# Side-chain replacements in a minibinder against a bacterial HEPN domain protein

A loop tyrosine sits among acidic, amide and nonpolar side chains at this site on the target, a bacterial LA2681-like HEPN domain-containing protein. All structures and outcomes described here are computed, and none has been confirmed by experiment.

Target sequence: MFPIHSRFPKEMAVIGRLLVDYGDLELDLMNCVQVMRGYDLNSTLKTMFRVRGETSRIDIADGLGRVPYTAVNMASEFDAVIAAMRQCLKIRNRYAHAFWHDPNQGRALCYVSLEELAKEVDEVRDLTSLTFFYIDEALLLKQEQFFEYTRALINHVNHQGQFKSGKSLQQPFPLPKAVPNPPAYTRKA

Starting 66-residue minibinder: MRLRDYFQLNDLNRAIVKFAKGSEEDGREARRLVRRLQRREGEFDPIHRKLLDAYERTLRRVEARQ

Structure prediction before any mutation:
């Protein structure tokens, strides 16, 4: 077991849930699209998940769902789904590619973002000038709340689209109250 | 398991809609699917439980009109 798990078990548990939950959001998004494509689950699944990149999967879902949701006057609501998915992916990717560090013997959890390092420097010569991004449990729970909001939004749009197009006889999922984009970190140093 | 739930819940919804349009065969299929899914209800996450409950209520309304 990597040492960070034993020193930050609450934080790593939330991070673990975020990593797993993003996969569930991708399935929710795929279902949201396929129901408006005549329940063509097989074609929608193959089109989205034969592509390796998560950004590309969101782009494909946007392309596949745009016309049918526009046809029922839900273009803005579908835009909100796509934007929420992109925000969830951004959060998940920071942790998926993080190099974790504990500078304070179990009192401070932080990470280096290799993606941001690759963008910010022309040449990596010396690792002593790294930028550290700090997080805590309270922040992680806010990010999880945004994932829960995103799932609720996808389910609302899915079932509203089905109801407005006559594909279903009920809409059991009300529009969730909007949750602002959470911060990516508590501070950087 | 999540993907199986999507398949079965989608099949149930489609059967209910066809039943409402007059297909008695799909009404029998819808009731059969509800019973099958209710036996597994303890395994569902809350969203899928809520959806199953909504579909069962809708099925009862359509049955009452027939």
């Amino acid at each position: 077991m990597f040492p960070i798990h034993s020193r930050f078990p609450k934080e790593m548990a939330v991070i673990g849930r975020l990593l797993v939950d993003y996969g569930d959001l991708e399935l929710d998004l795929m279902n949201c699209v396929q129901v408006m494509r005549g329940y063509d689950l097989n074609s929608t699944l193959k089109t989205m998940f034969r592509v390796r990149g998560e950004t590309s999967r969101i782009d494909i879902a946007d392309g596949l769902g745009r016309v049918p949701y526009t046809a029922v006057n839900m273009a803005s609501e579908f835009d909100a789904v796509i934007a929420a998915m992109r925000q969830c992916l951004k959060i998940r990717n920071r942790y998926a590619h993080a190099f974790w560090h504990d500078p304070n013997q179990g009192r401070a959890l932080c990470y280096v973002s290799l993606e941001e390092l690759a963008k910010e420097v022309d040449e990596v010569r010396d690792l002593t000038s790294l930028t550290f991004f700090y997080i805590d449990e309270a922040l992680l729970l806010k990010q999880e709340q945004f994932f829960e909001y995103t799932r609720a939004l996808i389910n609302h749009v899915n079932h509203q689209g089905q109801f407005k197009s006559g594909k279903s006889l009920q809409q059991p999922f009300p529009l969730p109250k909007a949750v602002p984009n959470p911060p990516a970190y508590t501070r950087k140093a | 398991m999540r993907l199986r739930d999507y398949f079965q819940l989608n099949d149930l919804n489609r059967a209910i809609v066809k039943f409402a349009k007059g297909s008695e065969e799909d009404g029998r299929e819808a009731r059969r699917l509800v019973r099958r899914l209710q036996r597994r209800e303890g395994e569902f996450d809350p969203i899928h439980r809520k959806l199953l409950d909504a579909y069962e209520r809708t099925l009862r309304r359509v049955e009452a009109r027939q």

On binder helix 1, Arg2 forms salt bridges with target Asp24 and Asp28, Tyr6 hydrogen-bonds to target Asp28, and Asn10, Asn13 and Arg14 gather around target Tyr39. Binder Asp45, in a loop, pairs with target Arg151, and binder helix 3 lies along the target loop from Leu169 to Phe173. Each mutant is made from, and compared with, the parent sequence, meaning the best binder design up to that point.

## Helix 2 and the helix 1 contacts with target Leu41 and Tyr39

With Val34 changed to Ala, one would expect the mutant to bind just as tightly as the parent sequence. Neither side chain at this helix 2 position keeps contact with the target, and Val34 stays.

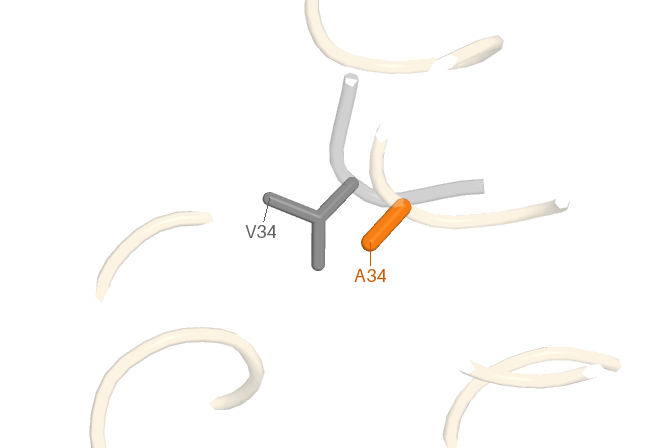
Binder Val34 to Ala, with the old side chain gray and the new one orange; target residues, otherwise blue, are too distant to appear. Throughout, dashed lines are the polar contacts of just the one model drawn; the text goes by what most predictions agree on, which may be fewer bonds.

For the mutant combining Phe7 to Met with His48 to Asn, the interface is predicted to bind better. On helix 1, Phe7 rests against target Leu41, whereas Met7 only grazes it and binder Leu3 now packs there. Position 48, on helix 3, has no lasting target contact before or after. Neither replacement can be credited alone, and both enter the parent sequence.

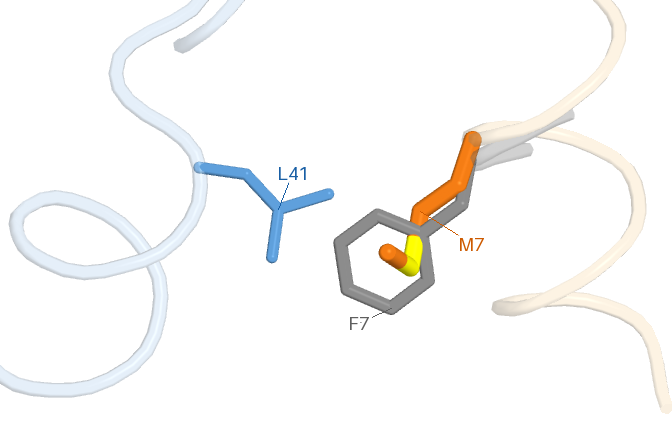
Binder Phe7 to Met, beside target Leu41.

The mutant carrying Asn10 to Ser and Val17 to Leu probably binds less strongly, as modelled. Leu17 fits more closely than valine against target Lys167 and Leu169, but the shorter Ser10 hardly reaches target Tyr39. Binder Asn13 also loses its hydrogen bonds to target Tyr39 and Gln162, and binder Arg14 leaves the tyrosine. These losses may outweigh the added nonpolar contact, and the pair is dropped.

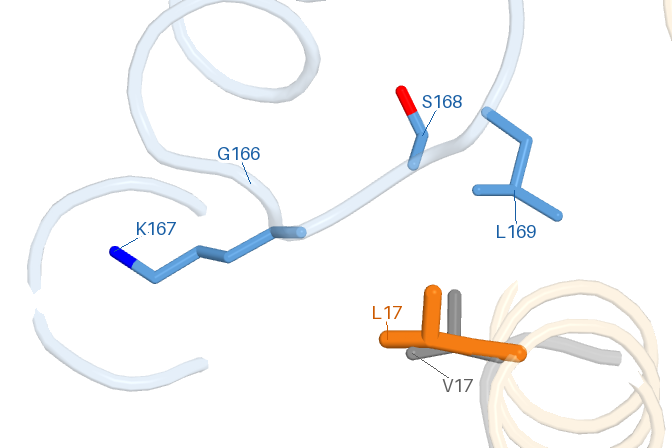
Binder Val17 to Leu, with target Gly166, Lys167, Ser168 and Leu169.

Changing Glu25 to Ala is expected to leave binding as tight as before. The replacement removes a charge from helix 2 at a position where neither residue engages the target, and it is not retained.

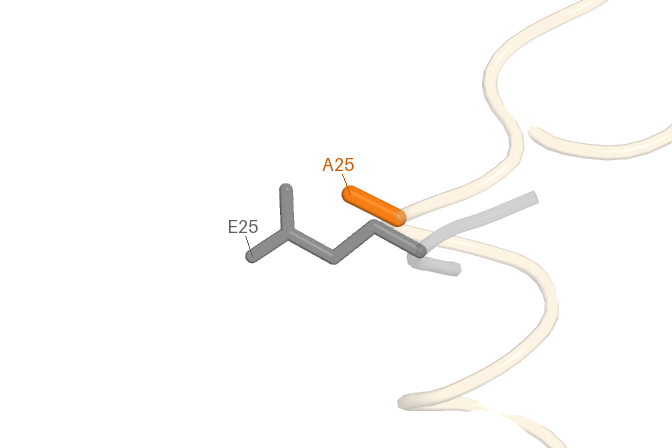
Binder Glu25 to Ala, with no target residue near enough to draw.

For Arg14 to Phe together with Ala20 to Leu, the modelled interface binds worse. Phe14 lies against target Tyr39 as the arginine does, and binder Leu20 and Val17 settle onto target Leu169, which these positions previously only brushed. Binder Asn13, however, again loses its hydrogen bonds to target Tyr39 and Gln162. Extra packing along helix 1 seems a poor exchange for those bonds, and neither replacement is kept.

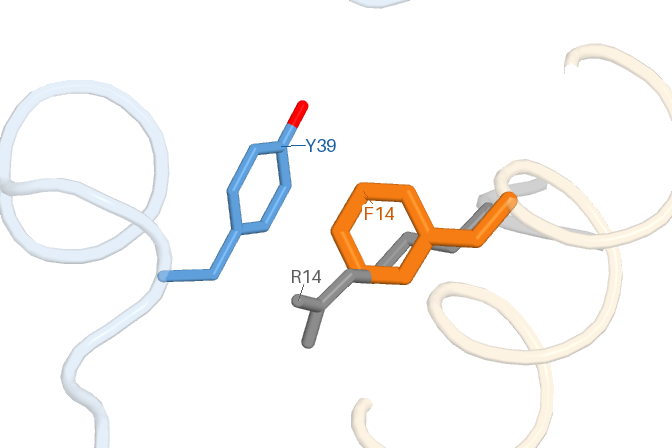
Binder Arg14 to Phe, next to target Tyr39.

The Asn10 to Asp mutant is predicted to bind more strongly. Aspartate preserves the contact with target Tyr39 and adds a hydrogen bond to target Gln34. A carboxylate is about the size of the amide it replaces but is a stronger hydrogen-bond acceptor, which plausibly explains the gain. Although binder Arg2 and Tyr6 lose packing against target Asp24 and Leu27, respectively, Asp10 joins the parent sequence.

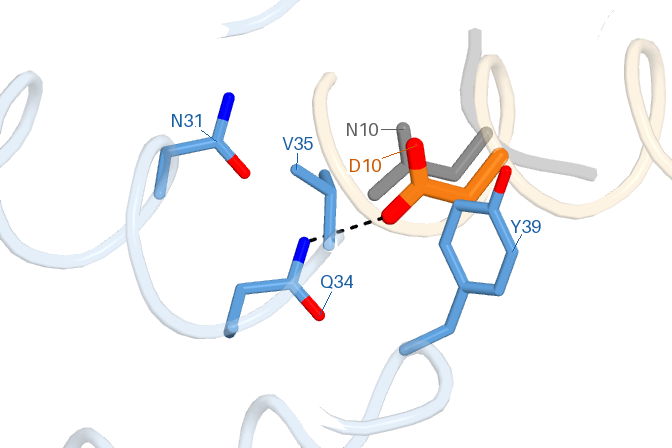
Binder Asn10 to Asp, among target Asn31, Gln34, Val35 and Tyr39.

## Helices 1 and 3, from the target loops to the acidic patch

One would expect the mutant with Val17 to Lys and Ala54 to Val to bind far more weakly. Lys17 reaches past the light contacts of valine to pack against target Lys167 and Leu169 and hydrogen-bond to the backbone of target Gly166. On helix 3, Val54 keeps the contact with target Pro172 and adds target Gln170. These gains do not explain the result, though a branched residue at position 54 may crowd the loop. The pair is discarded.

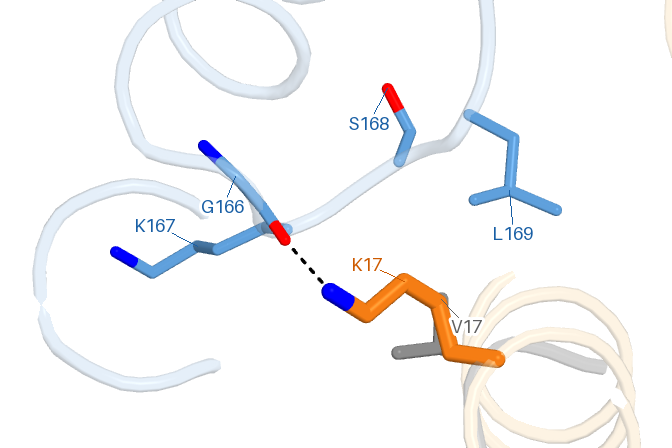
Binder Val17 to Lys, alongside target residues Gly166 to Leu169.

For Met7 to Phe combined with Glu24 to Gln, the computed interface binds no differently. The restored ring makes fuller contact with target Leu41 to no evident benefit, while position 24 on binder helix 2 stays out of the interface. The parent sequence is unchanged.

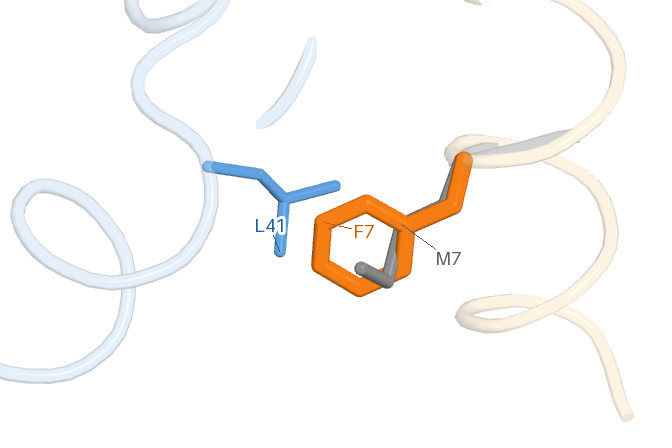
Binder Met7 to Phe, with target Leu41.

The mutant pairing Arg2 to Glu with Leu51 to His is predicted to bind far less strongly. Glu2 forfeits the salt bridges to target Asp24 and Asp28, which would tend to repel it. His51 retains the leucine's contacts with target His159 and Phe173 and hydrogen-bonds to the former, but puts a polar ring in place of a nonpolar side chain. Charge reversal is a likely cause, although the two effects are not separated, and neither replacement is adopted.

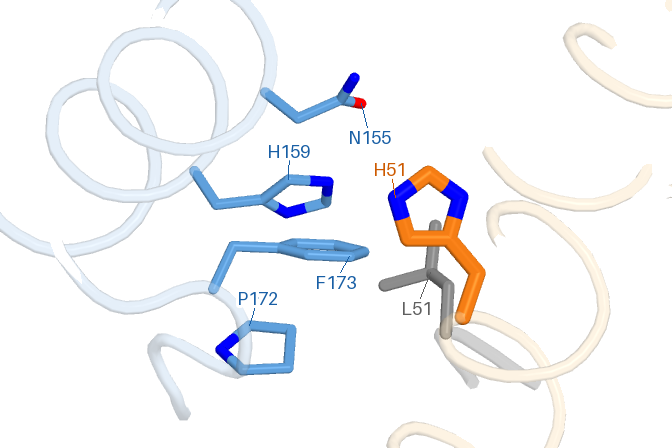
Binder Leu51 to His, with target Asn155, His159, Pro172 and Phe173.

With Arg2 to Lys and Ile16 to Thr, one would expect binding about as tight as that of the parent sequence. Lys2 keeps the salt bridge to target Asp28 but not to Asp24, and binder Tyr6 regains contact with target Leu27. Thr16, like isoleucine, only skims target Leu169. A positive charge at position 2 therefore appears to matter more than arginine itself. The parent sequence stands.

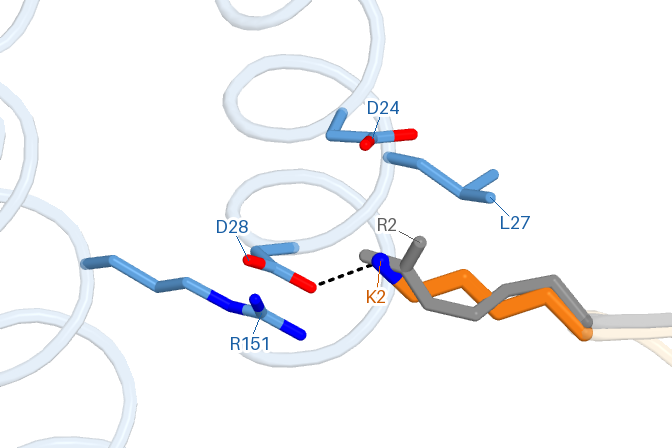
Binder Arg2 to Lys, with target Asp24, Leu27, Asp28 and Arg151.

For Val17 to Thr with Tyr55 to Asn, the interface is predicted to bind far worse. Thr17 hydrogen-bonds to the backbone of target Lys167 and rests on target Leu169, while Asn55 trades the tyrosine's packing against target Gln170 for hydrogen bonds. Helix 1 gains some contacts, but binder Arg2, Tyr6 and Asp10 lose their polar links to target Asp24, Asp28 and Gln34, respectively. This suggests that the binder sits differently on the site, and the pair is set aside.

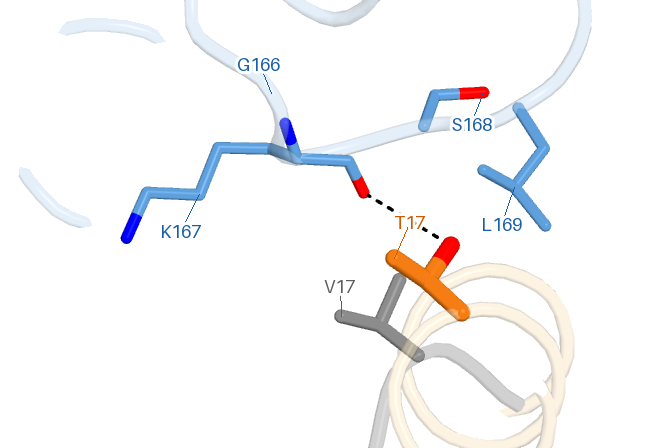
Binder Val17 to Thr, near target Gly166, Lys167, Ser168 and Leu169.

The Ala54 to Met mutant probably binds far less strongly, by the prediction, and is not kept. Both residues lie against target Pro172, and binder Tyr6 gains contact with target Leu27, so the contacts offer no direct explanation. One inference, consistent with the earlier valine mutant, is that helix 3 needs a small side chain here to sit close to the loop.

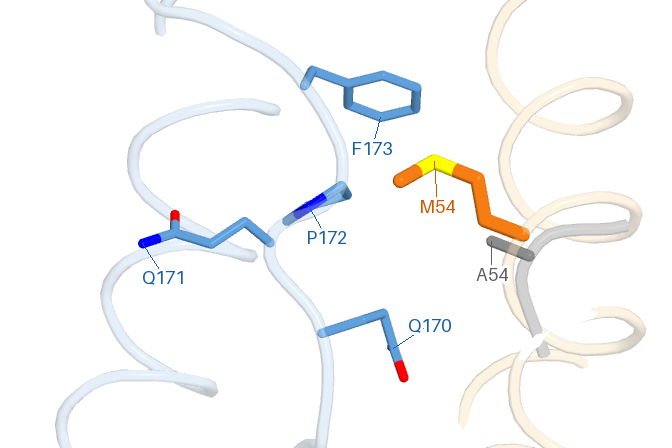
Binder Ala54 to Met, with target Gln170, Gln171, Pro172 and Phe173.

## The middle of helix 1

Changing Met7 to Phe alone is expected to leave binding about the same, and Met7 remains. Closer packing against target Leu41 again brings no advantage. The earlier gain may thus owe more to His48 to Asn, but that replacement is never tested alone, and the parent sequence has since acquired Asp10.

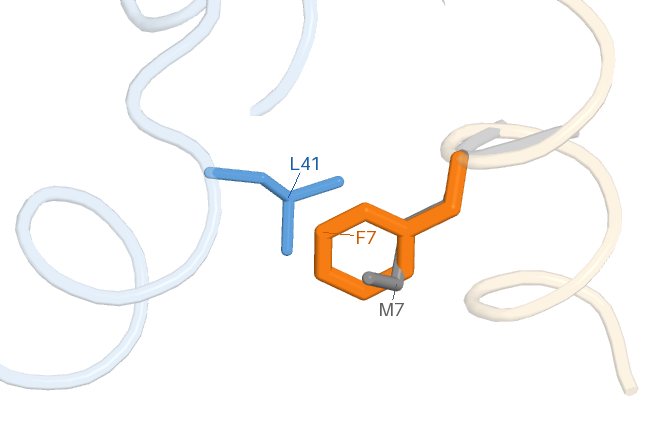
Binder Met7 to Phe, shown beside target Leu41.

For the Asn13 to Arg mutant, the modelled interface binds worse. Arginine keeps the hydrogen bonds to target Tyr39 and the Lys167 backbone, and also leans on the tyrosine. However, binder Arg14 loses its own contact with that residue, and binder Asp10 loses its bond to target Gln34. The longer side chain seems to displace its neighbours, and Asn13 is retained.

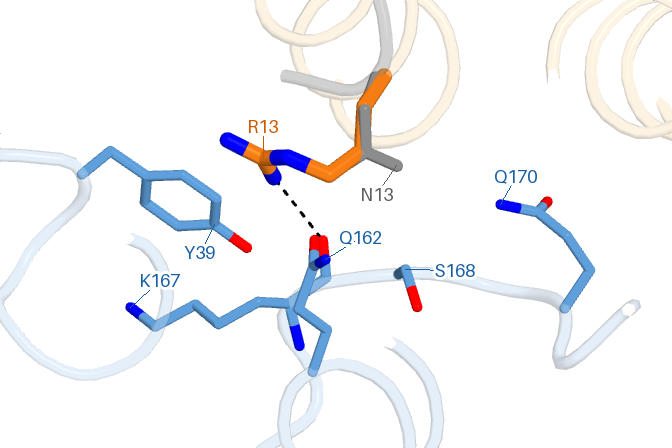
Binder Asn13 to Arg, among target Tyr39, Gln162, Lys167, Ser168 and Gln170.

## Helices 2 and 3

One would expect the Arg36 to His mutant to bind just as tightly as the parent sequence. Neither residue at this helix 2 position holds a target contact. Binder Arg2 and Tyr6 recover packing against target Asp24 and Leu27 without apparent benefit, and Arg36 stays.

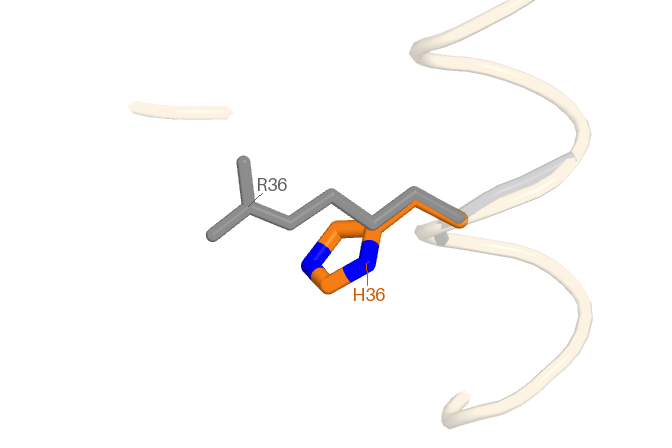
Binder Arg36 to His, with no target residue close enough to show.

For Lys50 to Tyr, the computed interface binds no differently. Both residues hydrogen-bond to the backbone of target Pro172 and lie against target Phe173, and tyrosine also packs against the proline. Each offers a donor at the end of a nonpolar stretch, which may make them interchangeable here. Lys50 is kept.

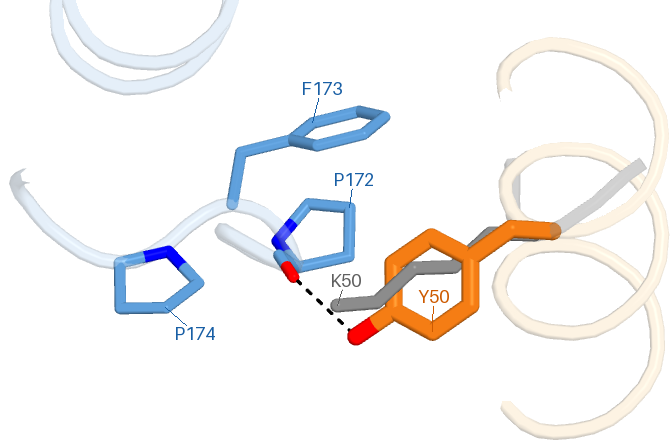
Binder Lys50 to Tyr, with target Pro172, Phe173 and Pro174.

The Arg57 to Ala mutant is predicted to bind as strongly as the parent sequence. Although it lies on helix 3, position 57 makes no persistent target contact with either side chain, and the replacement is not carried forward.

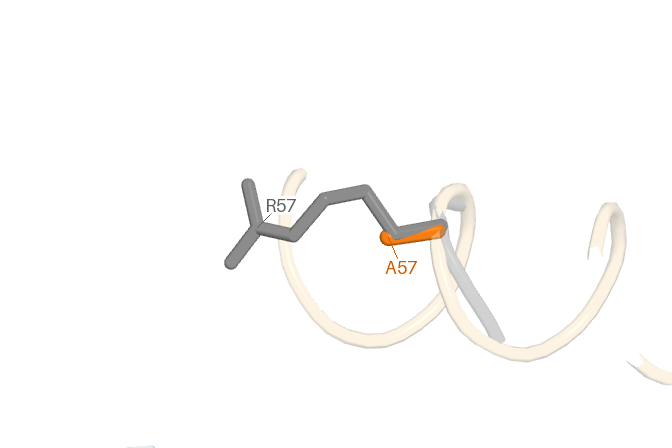
Binder Arg57 to Ala, with no target residue within drawing distance.

## The whole interface

The best design carries Phe7 to Met, Asn10 to Asp and His48 to Asn. It is predicted to bind better than the starting design, and its interface is modelled with confidence.

Final sequence: MRLRDYMQLDDLNRAIVKFAKGSEEDGREARRLVRRLQRREGEFDPINRKLLDAYERTLRRVEARQ

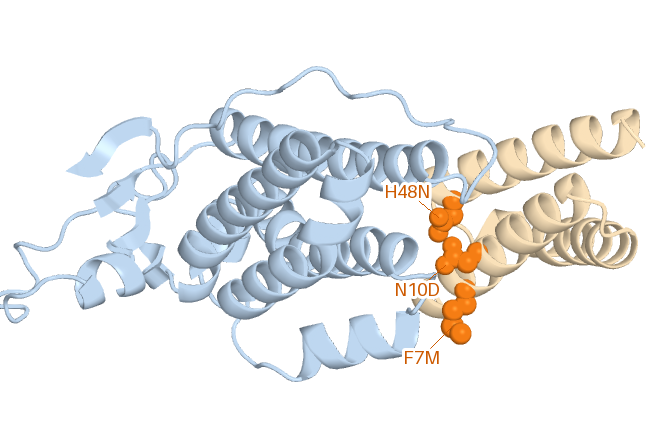
The final complex, with the target pale blue, the binder pale orange and side chains that differ from the start as orange spheres.

On helix 1, the predictions favor a positive residue at position 2 facing target Asp24 and Asp28, with Tyr6 bonding to the same patch. Around target Tyr39, they favor Asp10, which reaches target Gln34, and a compact Asn13 that leaves room for Arg14. Position 7 accepts Met or Phe.

On helix 3, they favor a small Ala54 against target Pro172, while position 50 takes Lys or Tyr. The best design also keeps nonpolar Ile47 and Leu51 against target Phe173, Tyr55 and Thr58 against target Gln170, and the loop salt bridge from Asp45 to target Arg151, though none of these is tested alone.

The predictions argue against bulk at binder positions 13 and 54 and, from paired replacements only, against an acid at position 2, His51 or Asn55. Added contact at position 17 accompanies weaker predicted binding in every pair tried, while the helix 2 replacements make little difference.